Substitutions in a minibinder against a Methanosarcinaceae MarR regulator

One tyrosine near the target's N-terminus stood out in the site, with several residues from two of the binder's helices gathered around it. The target was a MarR family transcriptional regulator from Methanosarcinaceae, possibly one domain of it, and the binder was a three-helix protein of 66 residues.

Target sequence: MEDPREICGPIAHIYRSHLAYMAKELEPYGIGSGQFDFLMVLYRRDGISQETLARTLKVSKATSTRAIQSLEKEGYVYRQVDEEDRRAYKVYLTEKGKEMRGIVLEKLLSFVDTLLSDFTPEEKETFRRLVQKAALKLFEPGFEPPEKPGSLK

Starting binder: EEEEDEEDEEEEEVEELAFALFGFARSSSSSSSGSYVVAFLAYLLFMTYLFTGDNSLFREILRRAR

The predicted pose of the binder on its target:
Amino acid sequence: MEDPREICGPIAHIYRSHLAYMAKELEPYGIGSGQFDFLMVLYRRDGISQETLARTLKVSKATSTRAIQSLEKEGYVYRQVDEEDRRAYKVYLTEKGKEMRGIVLEKLLSFVDTLLSDFTPEEKETFRRLVQKAALKLFEPGFEPPEKPGSLK
Amino acid sequence: EEEEDEEDEEEEEVEELAFALFGFARSSSSSSSGSYVVAFLAYLLFMTYLFTGDNSLFREILRRAR
Repeated sequence: MEDPREICGPIAHIYRSHLAYMAKELEPYGIGSGQFDFLMVLYRRDGISQETLARTLKVSKATSTRAIQSLEKEGYVYRQVDEEDRRAYKVYLTEKGKEMRGIVLEKLLSFVDTLLSDFTPEEKETFRRLVQKAALKLFEPGFEPPEKPGSLK
Repeated sequence: EEEEDEEDEEEEEVEELAFALFGFARSSSSSSSGSYVVAFLAYLLFMTYLFTGDNSLFREILRRAR
């Protein structure tokens, strides 16, 4: 395999198709891509401050406010004033928001099952191993975008 | 209950790494075709961590970053 487009193109297509699939599947639940990211962070850190949440996702205050308000309207989250900083809010999952985690997982697994439906058990194990090997490569020394002027000679 | 300080510190590092990777994966990025590969792998790492709690790959990544 000497032309990188033979690997990169199909991976890009899979990734874009996965994102489109999730957006379509979650649309009936009132969860757009802008809200999806917030829910994923909350599933790991319930009660995170709204400011930290926006910082983590690298979005503006206005964008974070709109996404959180949309999730509140749909009943997935609520906010409480931070007792230690009364100008700030902590964001919490409702029971509906917690239950949505299982629905997200079900849809993720459905996509994966379809994607791998023609694999033998041996091919699935090999694929898992090679994906892990590639993932670990991301953090070897020197892996950074070449257009980031962070280091000087 | 004050006994697990070292494990708590590593857990926080893992969680910060996971969040940083997720933010990277979901932002538009990069001038190269390889950026989709990196974004997809970062996304998969985060989703595995989120739904399984398995942080073994993140711990290995932190070890390699030393």

All structures and binding outcomes here were computer predictions, not measurements. The tyrosine was target Tyr15, met by binder Ala25, Tyr36, Ala39, Phe40 and Tyr43. Each mutant was made from the working design, the best binder up to that point, and compared with it.

The first mutant combined E15D, R26Y and F40I. Binder Glu15 had formed salt bridges with target Arg44 and Arg45, binder Arg26 had paired with target Asp37, and binder Phe40 had rested on target Ile11, Ile14 and Tyr15. The computed call: worse. No reliable bound structure emerged. A shorter acid, a lost positive charge and a missing ring were all plausible causes.

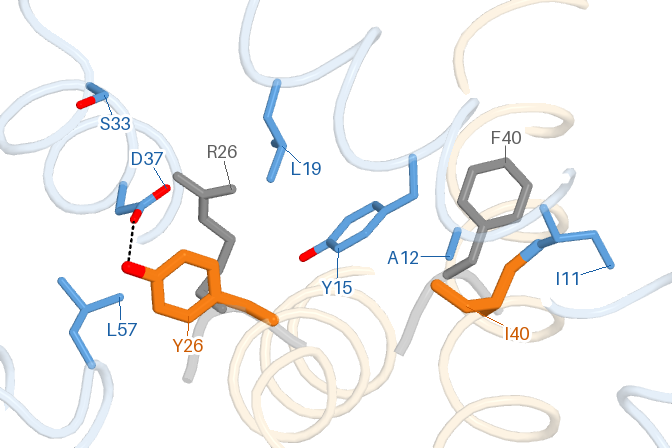
R26Y and F40I near target Ile11, Tyr15 and Asp37, with old side chains gray, new ones orange and target residues blue. Only one of the repeated predictions is pictured each time, with dashes for its possible hydrogen bonds; some don't hold up in repeat predictions, and the text doesn't count them.

F46E replaced a binder ring that had lain against target Met40 and Arg44. With F46E, the binder was expected to bind about as tightly, and the working design stayed. Glu46 made no lasting contact. Binder Phe19 gained target Ile48, binder Gly23 made a backbone hydrogen bond with target Thr56, and binder Phe22 traded target Asp37 and Leu57 for Arg44. Binder Met47 lost target Phe36. These shifts may have offset the missing ring.

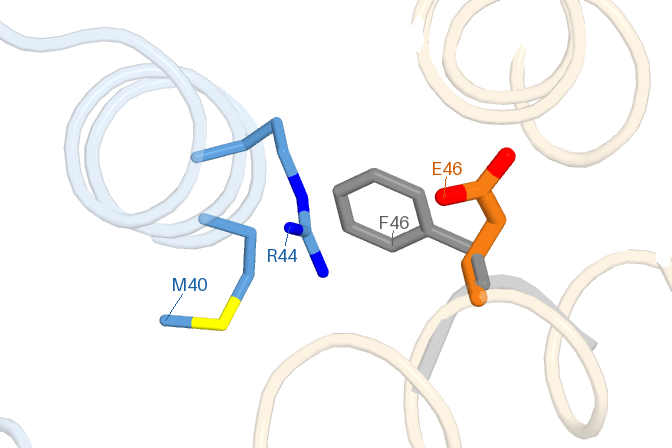
F46E beside target Met40 and Arg44.

E15D, F19N, V37I and I61L came together. Besides Glu15 with its salt bridges, they altered binder Phe19, on target Val41, Arg44, Arg45 and Thr56; binder Val37, on target Cys8 and Ile11; and binder Ile61, on target Phe139. The set was judged likely to be detrimental to binding. Its placement was uncertain. Exchanging a broad ring for a small amide was the most drastic change, but it was not tested alone.

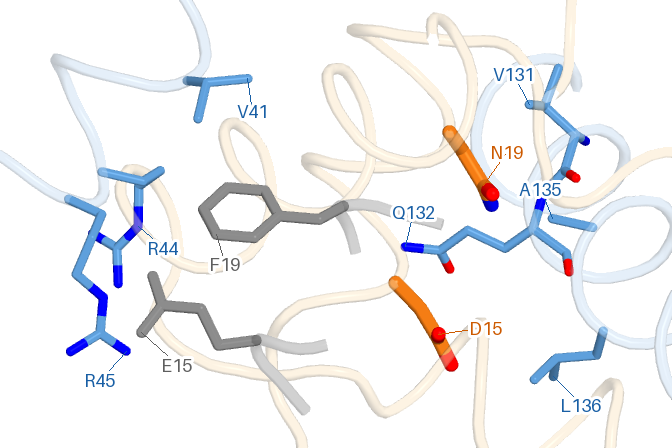
F19N and E15D near target Val41, Arg44 and Arg45, with the mutant laid onto the earlier design's pose.

The next mutant carried Y36W, Y43N and I61F. Binder Tyr36 had touched target Ala12 and Tyr15, and binder Ile61 target Phe139. Binder Tyr43 had covered target Tyr15, His18 and Leu19, hydrogen-bonding to the histidine. This variant showed reduced predicted binding and no dependable pose. Asparagine may have been too short to replace Tyr43, or the larger rings may have crowded their neighbors.

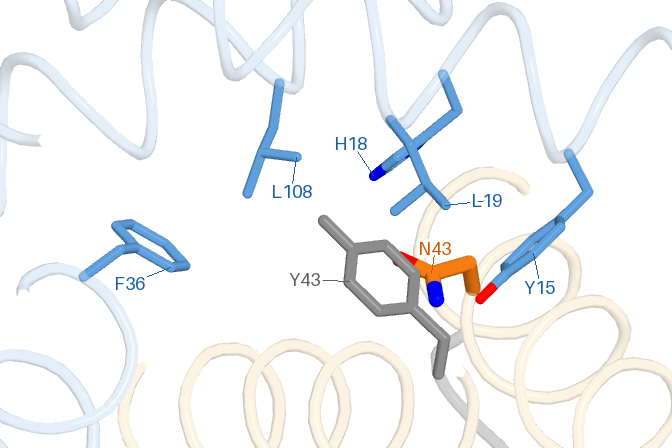
Y43N near target Tyr15, His18 and Leu19.

I61K altered only the binder isoleucine that leaned on target Phe139. The predicted call: worse. The complex could not be modelled with confidence. A flexible, charged lysine was probably a poor substitute for a branched hydrocarbon on this nonpolar patch.

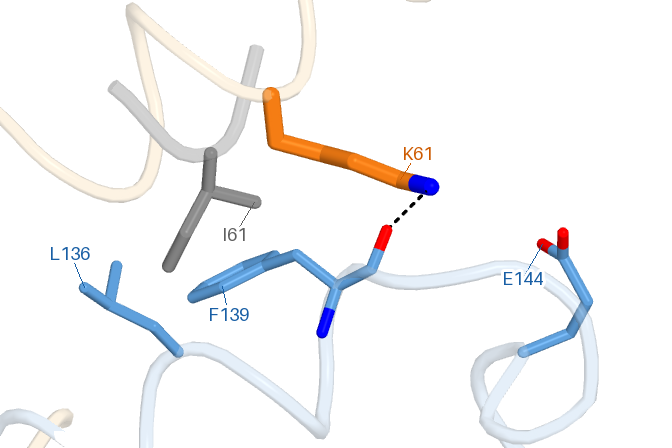
I61K beside target Leu136 and Phe139.

R26K changed the binder arginine that both lay against target Asp37 and formed a salt bridge with it. With R26K, the binder was expected to bind less tightly. No trustworthy arrangement was found. Since lysine kept the charge, the loss suggested that arginine's reach, or its flat guanidinium group with several hydrogen-bond donors, also mattered.

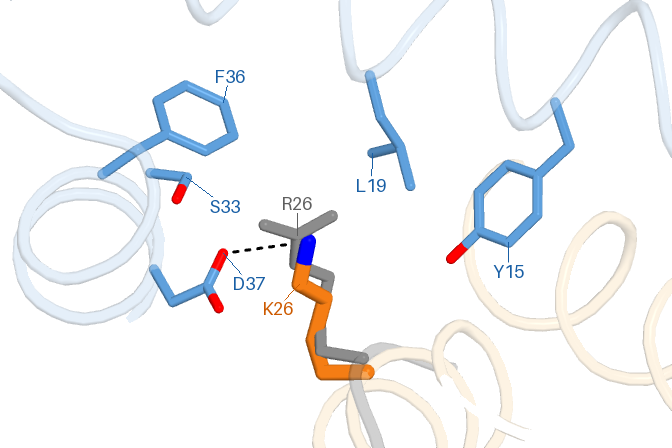
R26K near target Tyr15, Leu19 and Asp37.

L17F, Y36K and E60M followed. Binder Leu17 had no regular partner, binder Tyr36 had met target Ala12 and Tyr15, and binder Glu60 had lain along target Leu136. Together they were predicted to be detrimental to binding. The pose was unresolved. Lys36 might have been repelled by nearby target Arg16, though either companion could have been responsible.

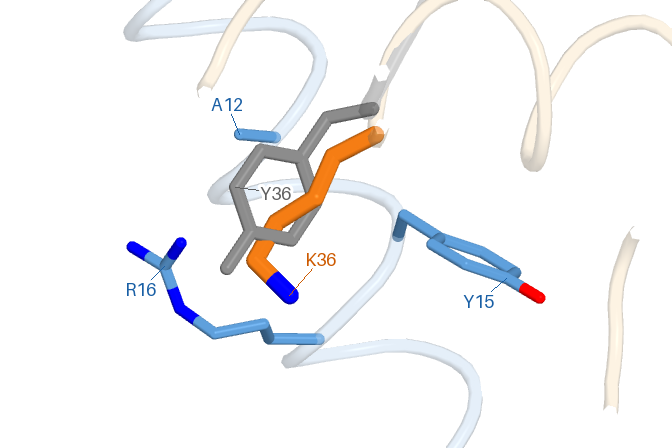
Y36K near target Ala12, Tyr15 and Arg16.

L41K replaced a binder leucine nestled against target Ala134, Ala135 and Leu138. The L41K variant showed reduced binding in the model, which could not position it reliably. These target side chains offered nothing to pair with a charge, so burying lysine there was probably costly.

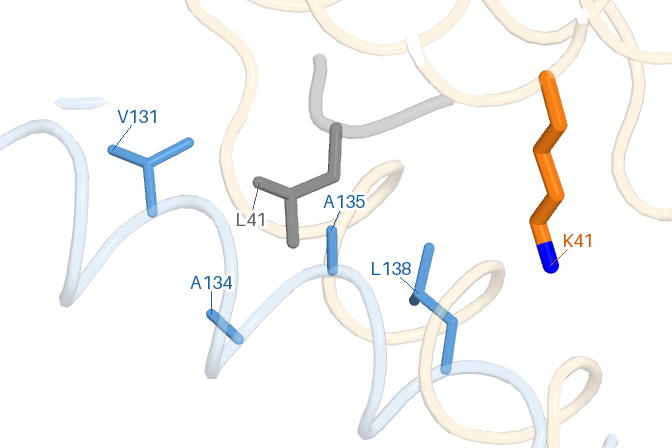
L41K near target Ala134, Ala135 and Leu138, with the mutant laid onto the earlier design's pose.

L57R changed the binder leucine lying against target Gln132 and Leu136. The computed call: worse. The binding mode was left in doubt. Arginine probably disrupted the leucine-to-leucine fit, and it may also have been repelled by nearby target Arg128.

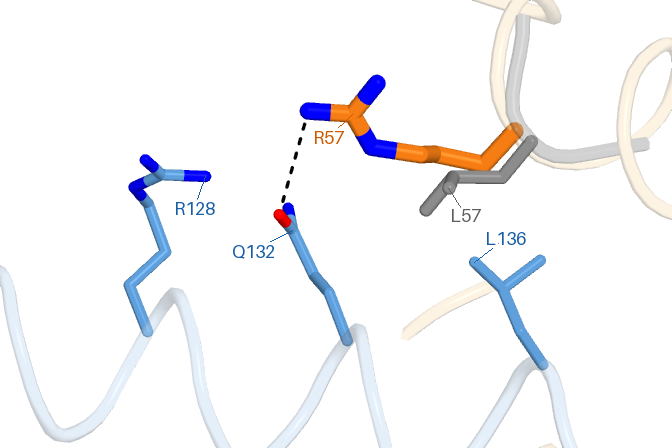
L57R near target Arg128, Gln132 and Leu136.

A20E altered a first-helix binder alanine that had no consistent contact with the target. With A20E, the binder was expected to bind more tightly, and this mutant became the working design. Glu20 had no consistent partner either, so contacts did not explain the gain. A longer-range attraction to target Lys58 was one possibility.

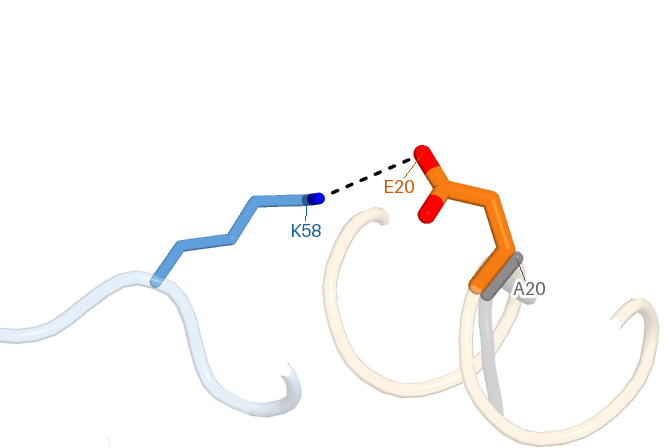
A20E with target Lys58.

A25V, S35A, A39L and F46T were then added together. Binder Ala25 and Ala39 had only grazed target Tyr15, binder Ser35 had brushed target Glu147, and binder Phe46 had covered target Met40 and Arg44. The combination was judged likely to be detrimental to binding. It gave no convincing complex. Since F46E had been tolerated, crowding of target Tyr15 by Val25 and Leu39 seemed a likelier cause than losing the ring, though neither idea was isolated.

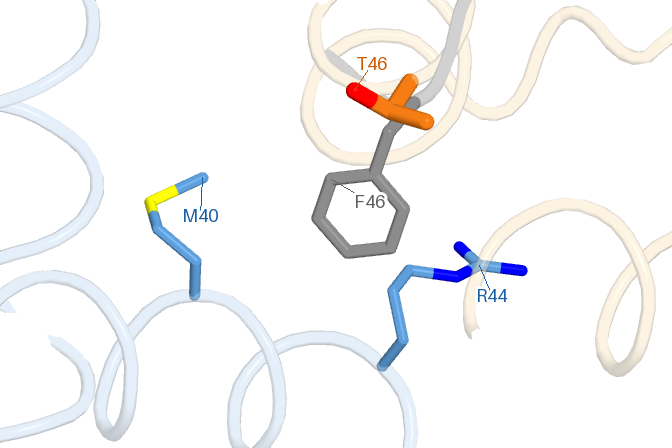
F46T beside target Met40 and Arg44.

Another mutant joined F22S, A39I and Y49D. Binder Phe22 had sat among target Asp37, Met40, Val41 and Leu57, and binder Ala39 had skimmed target Tyr15. Binder Tyr49 had lain against target Arg44 and hydrogen-bonded to it. This variant showed greatly reduced predicted binding, and its orientation was indeterminate. Removing two rings probably cost much buried surface, and the bulkier Ile39 may have added a clash.

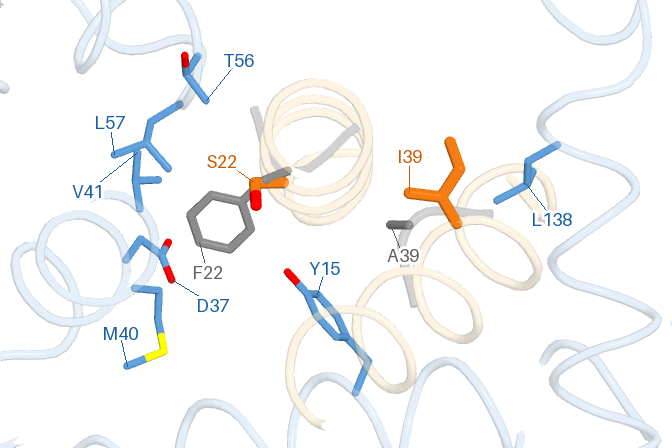
F22S and A39I near target Tyr15, Asp37, Met40, Val41 and Leu57.

Y43N returned, now with L45V and L57M. Binder Tyr43 had engaged target Tyr15, His18 and Leu19, binder Leu45 target Ala135 and Phe139, and binder Leu57 target Gln132 and Leu136. The predicted call: worse. No firm pose was obtained. A second loss involving Y43N pointed toward a need for the tyrosine, but both mutants had carried other substitutions.

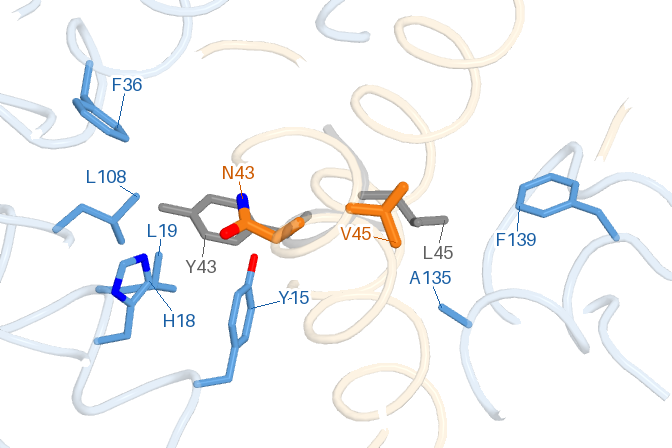
Y43N and L45V near target Tyr15, His18, Leu19, Ala135 and Phe139.

F22L, R26H, Y43T and A65V were tried as a set. Binder Phe22 had occupied the patch around target Met40 and Val41, binder Arg26 had paired with target Asp37, and binder Tyr43 had bonded to target His18. Binder Ala65 had just reached target Pro141. With these substitutions, the binder was expected to bind far less tightly. The modelled complex was unreliable. Shortening three well-engaged side chains at once probably compounded the damage.

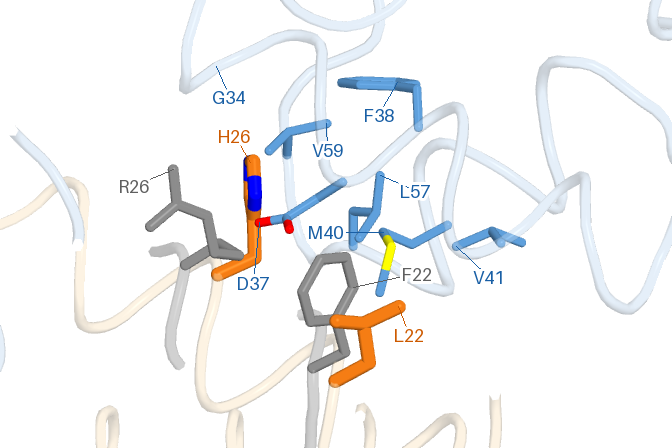
R26H and F22L near target Asp37, Met40, Val41 and Leu57.

S33E, V37A and F46Y all fell in the binder's second helix. Binder Ser33 had lacked a stable partner, binder Val37 had touched target Cys8 and Ile11, and binder Phe46 had met target Met40 and Arg44. The set was predicted to be strongly beneficial for binding and became the working design.

Glu33 now lay against target Gly9 and Ala12, while Ala37 kept the valine's partners. Tyr46 stayed on target Met40 and hydrogen-bonded to its backbone, but no longer touched target Arg44. Binder Glu16 gained a salt bridge with target Arg45, and binder Tyr49 lost its hydrogen bond to target Arg44. The added surface and the new hydroxyl bond plausibly helped, although no single substitution could be credited.

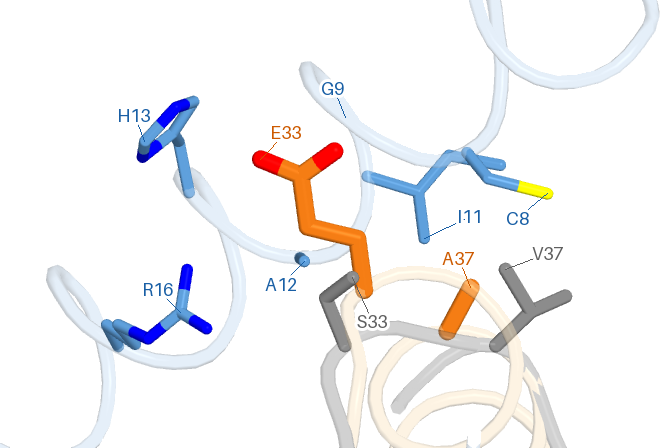
S33E and V37A near target Cys8, Gly9, Ile11 and Ala12.

S31G, S35A, Y36A and A65R came next. Binder Ser31, in a loop, had grazed target Arg16, and binder Ser35 had no persistent contact. Binder Tyr36 had covered target Ala12, Tyr15 and Arg16, and binder Ala65 had rested on target Pro141. This variant showed improved predicted binding and was adopted as the working design.

Gly31 made a backbone hydrogen bond with target Arg16, Ala36 kept only target Ala12, and Ala35 remained unengaged. Arg65 retained target Pro141 and hydrogen-bonded to the backbone of target Phe139. Binder Ser29 and Ala39 settled against target Tyr15, and Ser29 also made a backbone hydrogen bond with target Arg16. Smaller side chains may have let this end of the binder approach more closely, but Arg65 could equally have contributed.

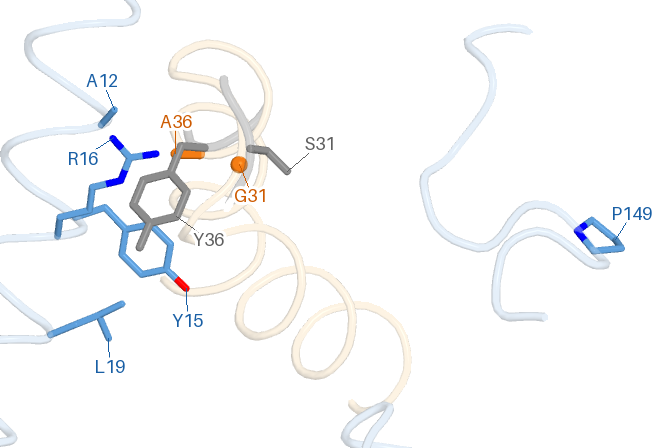
Y36A and S31G near target Ala12, Tyr15 and Arg16.

That mutant was the best design overall, carrying A20E, S31G, S33E, S35A, Y36A, V37A, F46Y and A65R. Its interface was modelled confidently, and it was predicted to bind far better than the starting binder.

Final binder: EEEEDEEDEEEEEVEELAFELFGFARSSSSGSEGAAAVAFLAYLLYMTYLFTGDNSLFREILRRRR

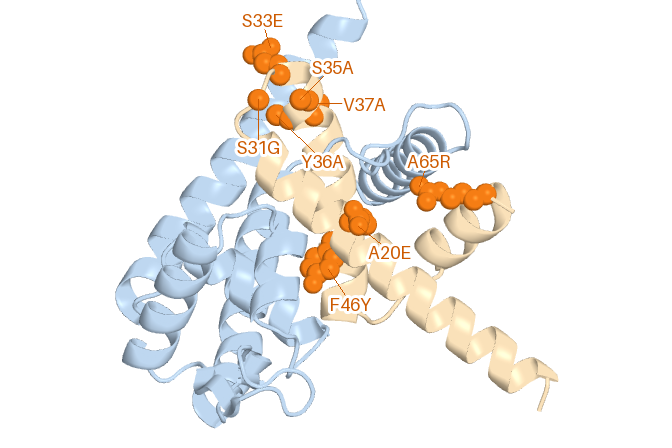
The whole final complex, with the target pale blue, the binder pale orange and side chains that differ from the start as orange spheres.

The predictions favored a largely hydrophobic interface supported by well-placed polar bonds. Single substitutions gave the clearest guidance: keep binder Leu41, Leu57 and Ile61 nonpolar against the target stretch from Gln132 to Phe139, and keep arginine at binder position 26 opposite target Asp37. Glutamate was preferred to alanine at binder position 20, for reasons that stayed unclear.

Grouped substitutions supported, less firmly, aromatic rings at binder positions 19 and 22 around target Val41 and at 40 and 43 around target Tyr15, with Glu15 facing target Arg44 and Arg45. Binder Leu50 and Phe51, never varied, supplied further nonpolar contact around target Met40 and Leu105, respectively. The best design also had small binder residues at 25, 31, 36, 37 and 39, Glu33 against the target's first helix, and Tyr46 and Arg65 bonding to target backbone. The predictions weighed against positive charges on the hydrophobic patch and, more tentatively, against shrinking the rings at 19, 22, 40 and 43 or adding bulk beside target Tyr15.